Designing a minibinder against a bacterial ACT domain-containing protein

The chemical problem at this site is that polar backbone groups and greasy side chains lie next to each other. The target, a bacterial ACT domain-containing protein, presents strands whose backbone can take hydrogen bonds, flanked by helices bearing alanine, isoleucine, leucine and methionine. A binder has to cover the hydrophobic surface without leaving buried polar groups unpaired.

The target sequence is: MRDLAIHVTHRPGEIARVATALGRKDVNIKSIAGMGMNTQGIIRIIPDDIEAARSALQDANIRFEESELATALLENKAGELAEVASKLMNVNVNIHAIYVIGLDGELVEVAMAVDDIKKAKKALE

The starting design, a 75-residue minibinder, is: GVRIEIEEDVTVNGQRIIKLRVIDDEDDDEIATATLLVDEDGKFTLSLYFEDQRDRERAIEGLPDLLDQVEELLS

Predicted complex (target, then binder):
Amino acid sequence: MRDLAIHVTHRPGEIARVATALGRKDVNIKSIAGMGMNTQGIIRIIPDDIEAARSALQDANIRFEESELATALLENKAGELAEVASKLMNVNVNIHAIYVIGLDGELVEVAMAVDDIKKAKKALE
Amino acid sequence: GVRIEIEEDVTVNGQRIIKLRVIDDEDDDEIATATLLVDEDGKFTLSLYFEDQRDRERAIEGLPDLLDQVEELLS
């Protein structure tokens, strides 16, 4: 699973600008995270069509990077996510964003944007 | 605990996106951004974004309180 980290320079209205650009190529946002500070920031998205999303952002001259996400399937219980975060902290992996991408009564699926995907995957095995 | 403040609530291409500041009640520090993607039935996906990794633990520990407040907000 992959996300797009989109560089933005203005607030407010940056979410609307990005969503509008994606909509021109019929791309839906499955999940969205992040926000810029006053003059710079990052909006992260998981699109339904990654190739169309790249095209839409390129056509709009919007700077972005693409990354692989670390995923985990957790019991829907208090402390489960904190335990995952602790595992990553113990190997010095930073978490930039956490997406809750599925919720099915007993189980929660999360995707995490991290600075070291190989370490993250190894720590979560 | 934590509290939320609505920063932005927009609908674009039929998708409603609500951006929330997540604030630690103890020191009024903004420790994360929460973003909701809300469907027509009122169901949502939630995401957290951290600019400062030192805030990560506080934000995650506050997640149950955050979720309660989000459900109240959307009710």

All structures and binding outcomes here are computed predictions, and none comes from an experiment. Each mutant is compared with the parent sequence, meaning the best design up to that point.

With Asn13 to Ser, in a binder loop, predicted binding stays about where it was. Asn13 hydrogen bonds to the backbone of the target's Ala19, whereas serine only grazes target residues Ala19 and Gly23. That hydrogen bond therefore seems dispensable, but nothing is gained, and the parent sequence keeps Asn13.

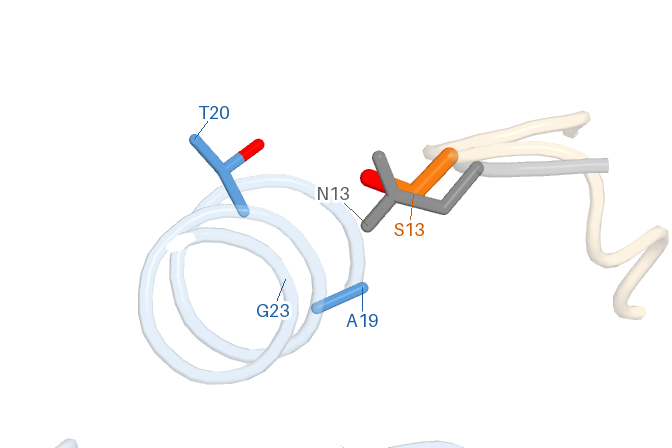
Asn13 to Ser is shown with the old side chain in gray, the new one in orange, and the target's Ala19, Thr20 and Gly23 in blue. Here and below, any dashes link polar atoms that lie close in one sampled model; the text goes by what most predictions agree on, which may be fewer bonds.

The Asn13 to Ile mutant is predicted to bind less strongly. It has no reliable modelled placement, so there are no new contacts to inspect. Since serine is tolerated, a reasonable inference is that this loop accepts small polar residues more readily than a branched hydrophobic one. Asn13 stays.

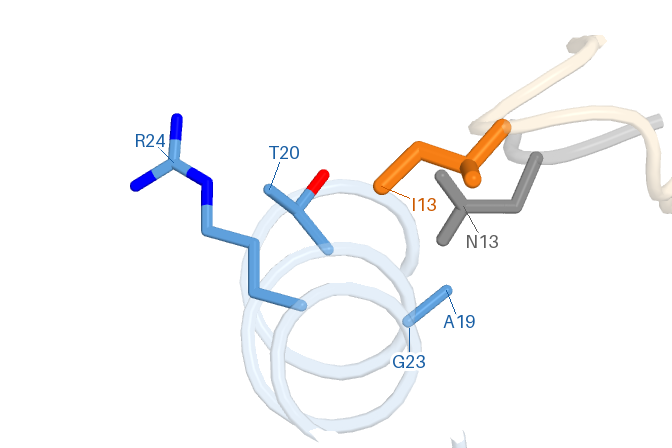
Asn13 to Ile is shown with the target's Ala19, Thr20, Gly23 and Arg24.

With Ser47 to Phe, in the binder's fourth strand, the modelled grip is looser than before. Ser47 hydrogen bonds to the backbone of the target's Ile32 and sits against its Ala33 and Tyr99. The mutant cannot be positioned with confidence, plausibly because a ring does not fit so close to the target's strands. It is dropped.

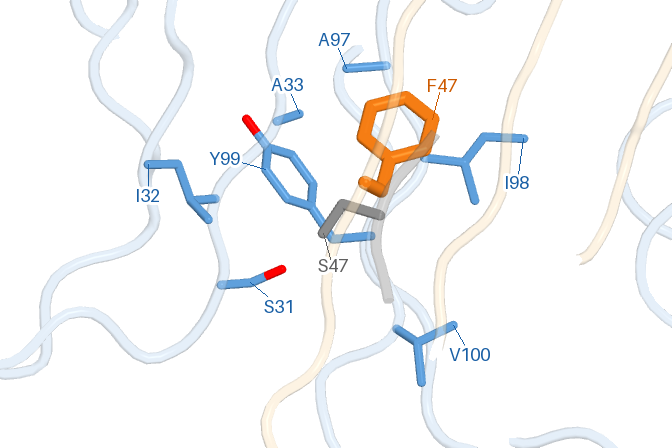
Ser47 to Phe is shown among target residues including Ile32, Ala33, Ile98 and Tyr99.

For Ser47 to Gly, the direction of predicted binding is sharply upward. Glycine gives up the serine's contacts and only brushes the target's Ile32, Ala33, Ile98 and Tyr99, while the binder's Thr33 gains a hydrogen bond to the backbone of target Met35. Taken with the phenylalanine result, this suggests that space is tight and that removing the side chain lets the strands settle together. Gly47 enters the parent sequence.

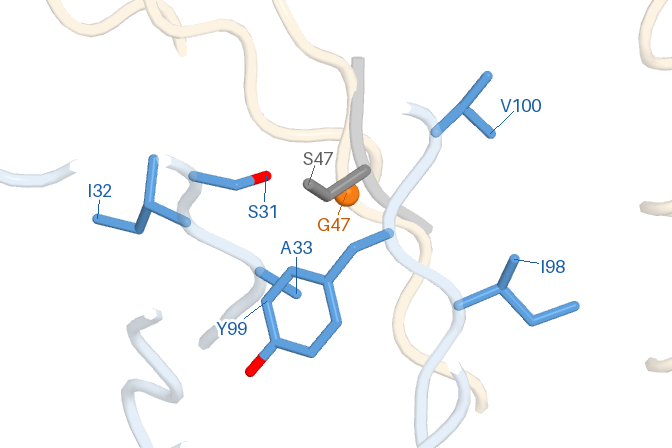
Ser47 to Gly is shown among target residues including Ile32, Ala33, Ile98 and Tyr99.

What happens with Lys43 to Met, also in the fourth strand, is that predicted binding falls a long way. Lys43 makes only marginal contact with the target's Asp104, and the mutant has no dependable bound structure. Losing an attraction between opposite charges could matter, but so slight a contact does not explain the size of the drop. Lys43 is retained.

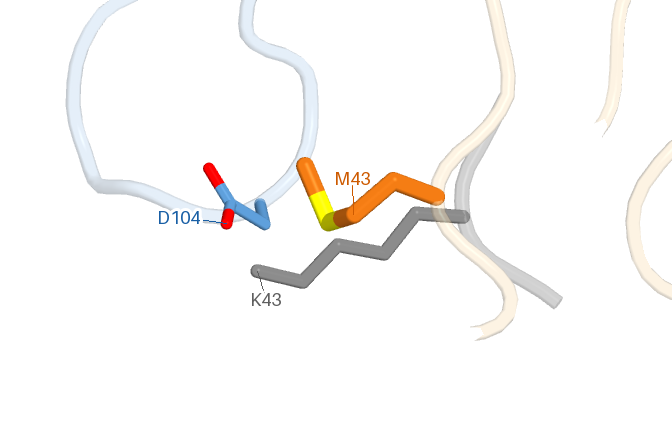
Lys43 to Met is shown near the target's Asp104, with the mutant laid onto the earlier design's pose.

The Lys19 to Tyr mutant, altered in the second strand, is expected to bind about as strongly as the parent sequence. Lysine lies against the target's Ile15 and Met35, and tyrosine keeps only Met35. The binder's Val12 picks up target Ile15 while leaving Ala19 and Thr20. The packing appears to be redistributed without benefit, so Lys19 stays.

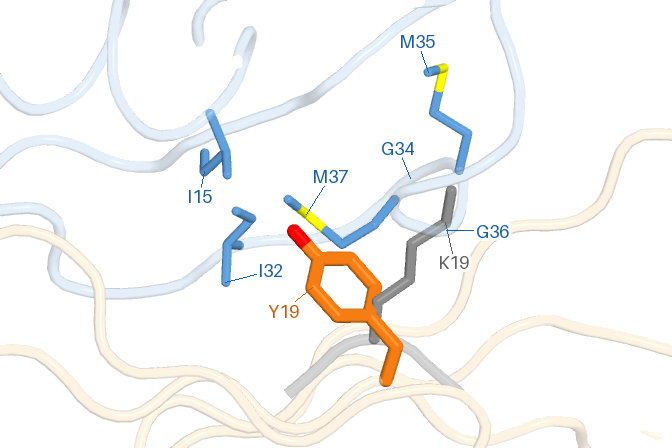
Lys19 to Tyr is shown with target residues including Ile15, Ile32 and Met35.

With Tyr49 to Met, in the fourth strand, the computed grip is far tighter than before. Tyrosine rests on the target's Gly34, Met35, Gly36 and Ile42. Methionine leaves Gly36, keeps the others, and also reaches the target's Ala33, Arg44 and Ala97. A flexible, nonpolar chain probably follows this surface better than a rigid ring does. The gain comes despite lost hydrogen bonds from binder Thr33 to target Met35 and from binder Phe50 to target His96. Met49 joins Gly47 in the parent sequence.

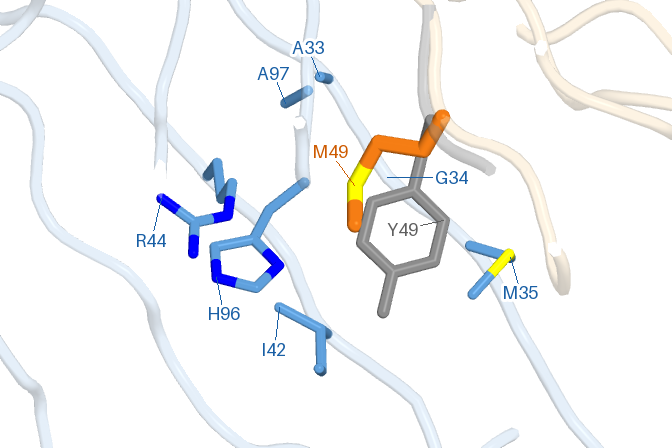
Tyr49 to Met is shown with target residues including Ala33, Met35, Ile42, Arg44 and Ala97.

For Met49 to Gln, predicted binding heads steeply downward. Glutamine still touches the target's Gly34 and hydrogen bonds to the backbone of its Ile42, but the rest of methionine's packing disappears. The two side chains are similar in length and flexibility, so the likely requirement is nonpolar character, which a new hydrogen bond does not replace. Met49 is kept.

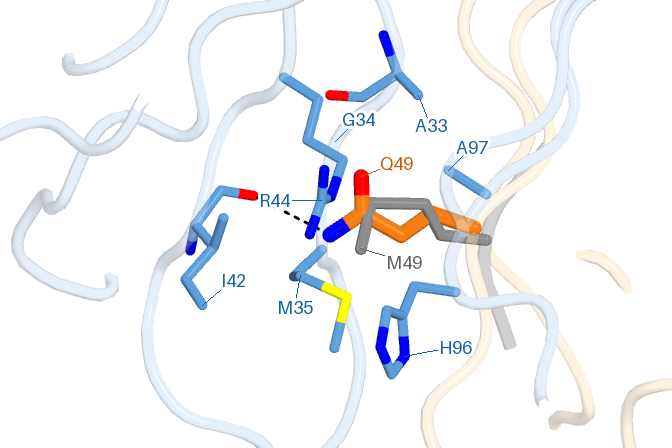
Met49 to Gln is shown with target residues including Gly34, Ile42, Arg44 and Ala97.

With Thr33 to Arg, in the third strand, predicted binding goes down. Threonine sits against the target's Gly34, which arginine hardly reaches, and the binder's Thr35 loses its contact with target Ala33. A compact, strand-favoring residue may suit this close approach better than a long, charged one. Thr33 remains.

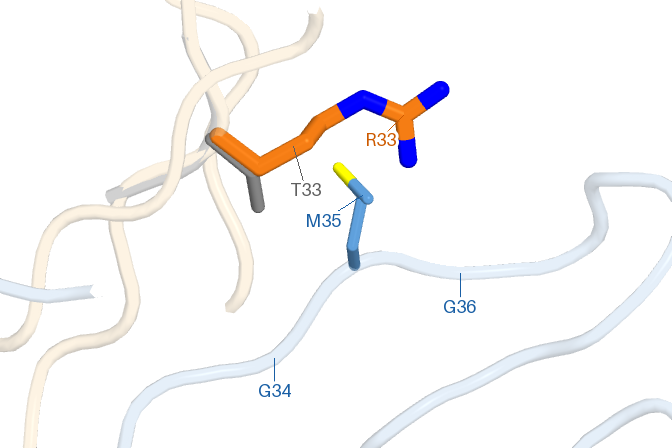
Thr33 to Arg is shown with the target's Gly34, Met35 and Gly36.

The Glu8 to Pro mutant, changed in the first strand, is expected to bind less strongly. Glu8 skims the target's Gly13 and Ile15, while proline makes no lasting contact. Some contacts appear elsewhere, but binder residues Val12, Gln15 and Ile17 lose packing against target Thr20, Ile29 and Ile32, respectively. Proline has no backbone NH and may distort this pair of binder strands. Glu8 stays.

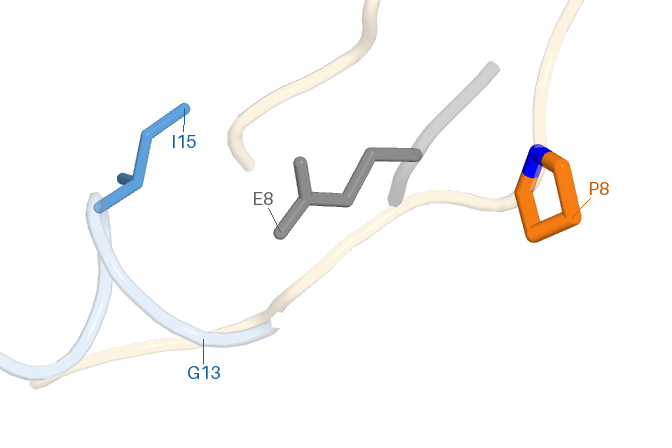
Glu8 to Pro is shown with the target's Gly13 and Ile15.

With Leu63 to Val, in the binder's helix, the modelled grip is about as tight as before. Leucine only brushes the target's Leu81 and Val100, and valine settles against Leu81. However, hydrogen bonds from binder Thr45 and Gly47 to the backbone of target Lys30 and Ile32 are lost. These effects may cancel, and the parent sequence keeps Leu63.

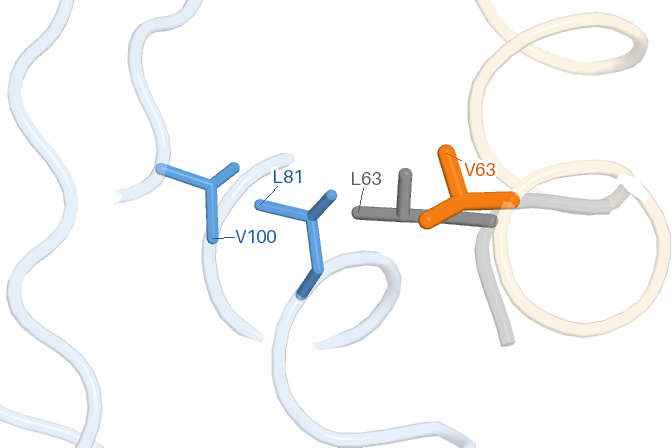
Leu63 to Val is shown with the target's Leu81 and Val100.

For Arg56 to Gln, also in the helix, the predicted direction of binding is upward. Both side chains rest on the target's Ile95, so the visible differences lie nearby, where binder Glu51 gains contact with target Met35 and binder Gln53 with target Met89. A shorter, neutral residue perhaps lets the start of the helix and the preceding loop sit more snugly. Gln56 is carried into the parent sequence.

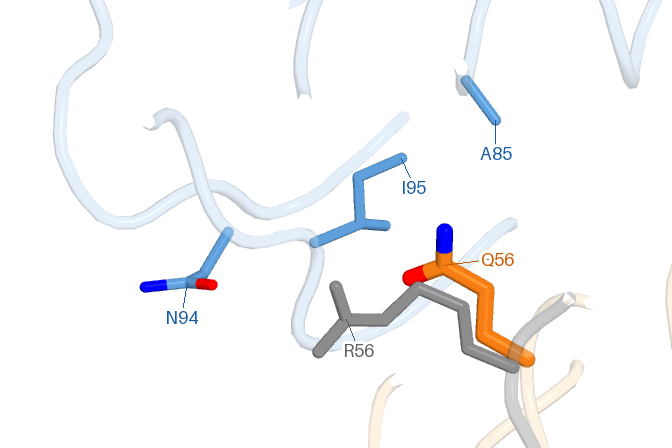
Arg56 to Gln is shown with the target's Ala85, Asn94 and Ile95.

What happens with Leu67 to Ile, farther along the helix, is that predicted binding roughly stays put. Leucine touches the target's Leu103, whereas isoleucine has no persistent partner, and binder Thr45 gains packing against target Ser31. The contact made by Leu67 seems to contribute little, though the substitution is not adopted.

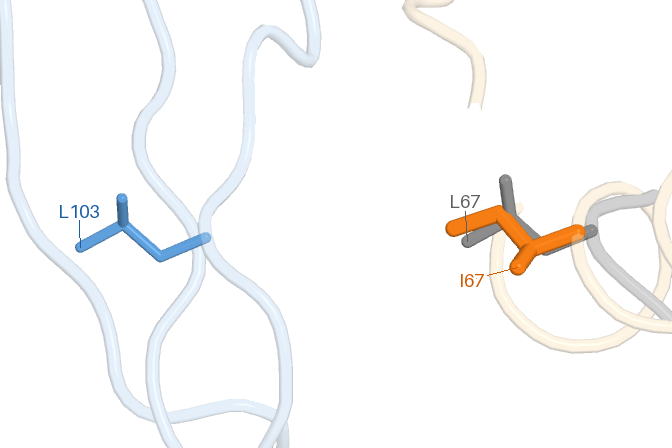
Leu67 to Ile is shown with the target's Leu103.

The Gln15 to Asn mutant, altered in the second strand, is predicted to bind less strongly. Glutamine lies against the target's Ile29 and hydrogen bonds to its backbone, while asparagine holds no stable contact. The amide is the same but the chain is one carbon shorter, which points to reach as the problem. Gln15 is retained.

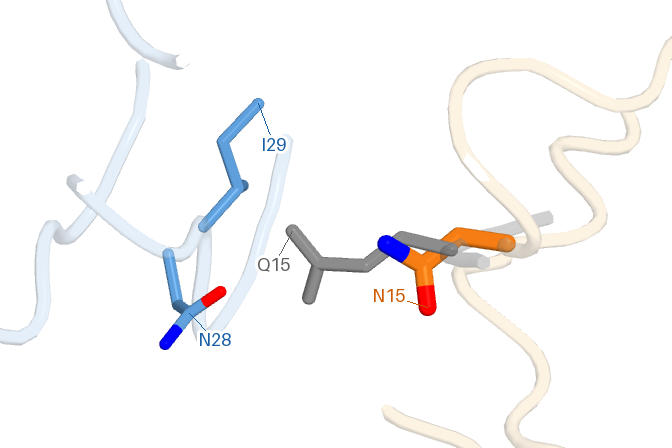
Gln15 to Asn is shown with the target's Asn28 and Ile29.

With Glu51 to Val, in the loop before the helix, the computed grip is looser. Glutamate lies along the target's Met35 and Met37, but valine only grazes Met35. Among other shifts, binder Glu8 loses a hydrogen bond to the backbone of target Gly13. Valine is more hydrophobic, yet it is probably too short to cover these methionines. Glu51 stays.

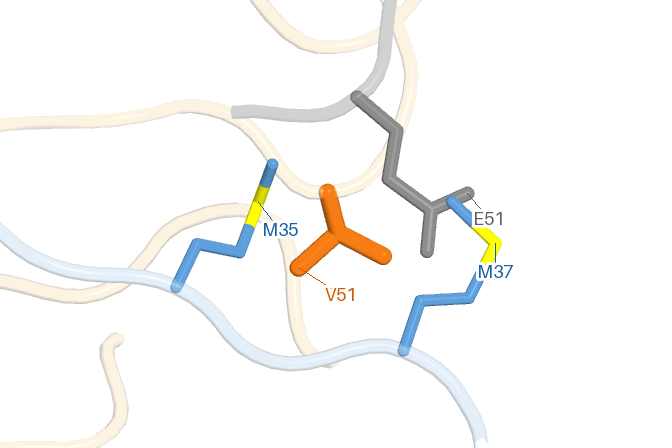
Glu51 to Val is shown with the target's Met35 and Met37.

For Ile17 to Phe, in the second strand, predicted binding shows no real movement either way. Isoleucine contacts the target's Ile15 and Ile32, and the ring adds its Ala19 and Ile29. Meanwhile, binder Val12, Lys19 and Thr33 lose contact with target Thr20, Ile15 and Met35, respectively. The larger residue may gain its packing at its neighbors' expense, and Ile17 is kept.

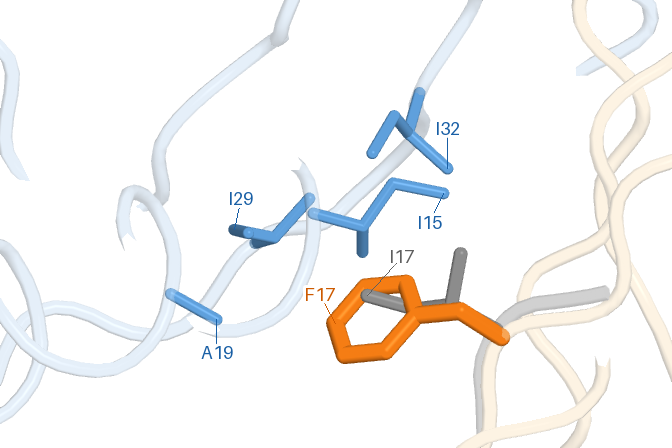
Ile17 to Phe is shown with the target's Ile15, Ala19, Ile29 and Ile32.

With Phe44 to Trp, in the fourth strand, predicted binding holds about level. Either ring rests on the target's Leu103. Binder Leu37, Thr45 and Leu48 gain packing, while binder Thr33 and Thr35 lose contacts along target Ala33 to Met35. The bigger ring offers no apparent net advantage, so Phe44 remains.

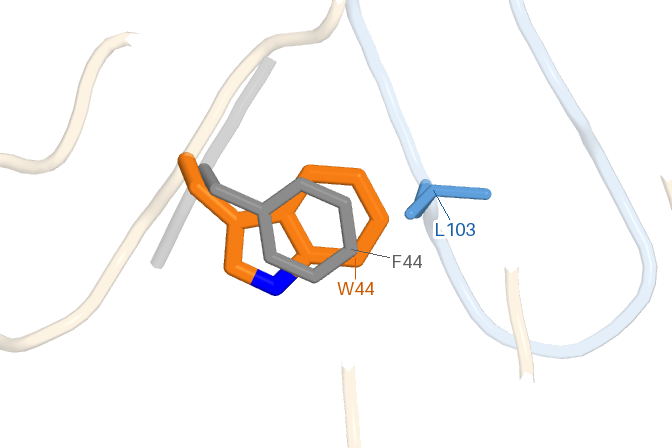
Phe44 to Trp is shown with the target's Leu103.

The best design overall combines Ser47 to Gly, Tyr49 to Met and Arg56 to Gln. It is predicted to bind far better than the starting design, and its interface is modelled with confidence.

Its sequence is: GVRIEIEEDVTVNGQRIIKLRVIDDEDDDEIATATLLVDEDGKFTLGLMFEDQRDQERAIEGLPDLLDQVEELLS

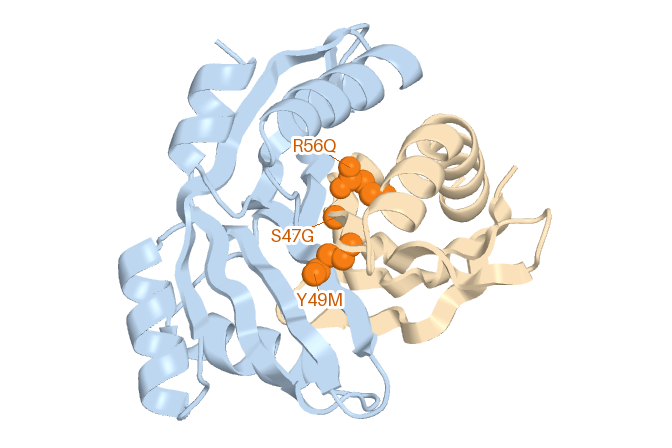
The whole final complex is shown with the target in pale blue, the binder in pale orange, and the side chains that differ from the start as orange spheres.

The predictions favor an interface built around the binder's fourth strand, where Leu46, Gly47 and Leu48 pair backbone to backbone with the target's Val100, Ile32 and Ile98. Of the residues tried, binder position 47 does best with no side chain, and position 49 with a flexible, nonpolar methionine that reaches the target's Ala33, Ile42 and Ala97. In the helix, neutral glutamine is preferred to arginine at position 56, beside target Ile95.

Around that core, the predictions favor keeping side chains with enough reach, namely Gln15 for the backbone of target Ile29 and Glu51 for target Met35 and Met37, along with the binder's compact Thr33 and charged Lys43. Larger aromatic residues at binder positions 17, 19 and 44 bring no expected benefit. The changes they argue against are a bulky ring at 47, a polar amide at 49, methionine at 43, arginine at 33, proline at 8, isoleucine at 13, and shorter side chains at 15 and 51.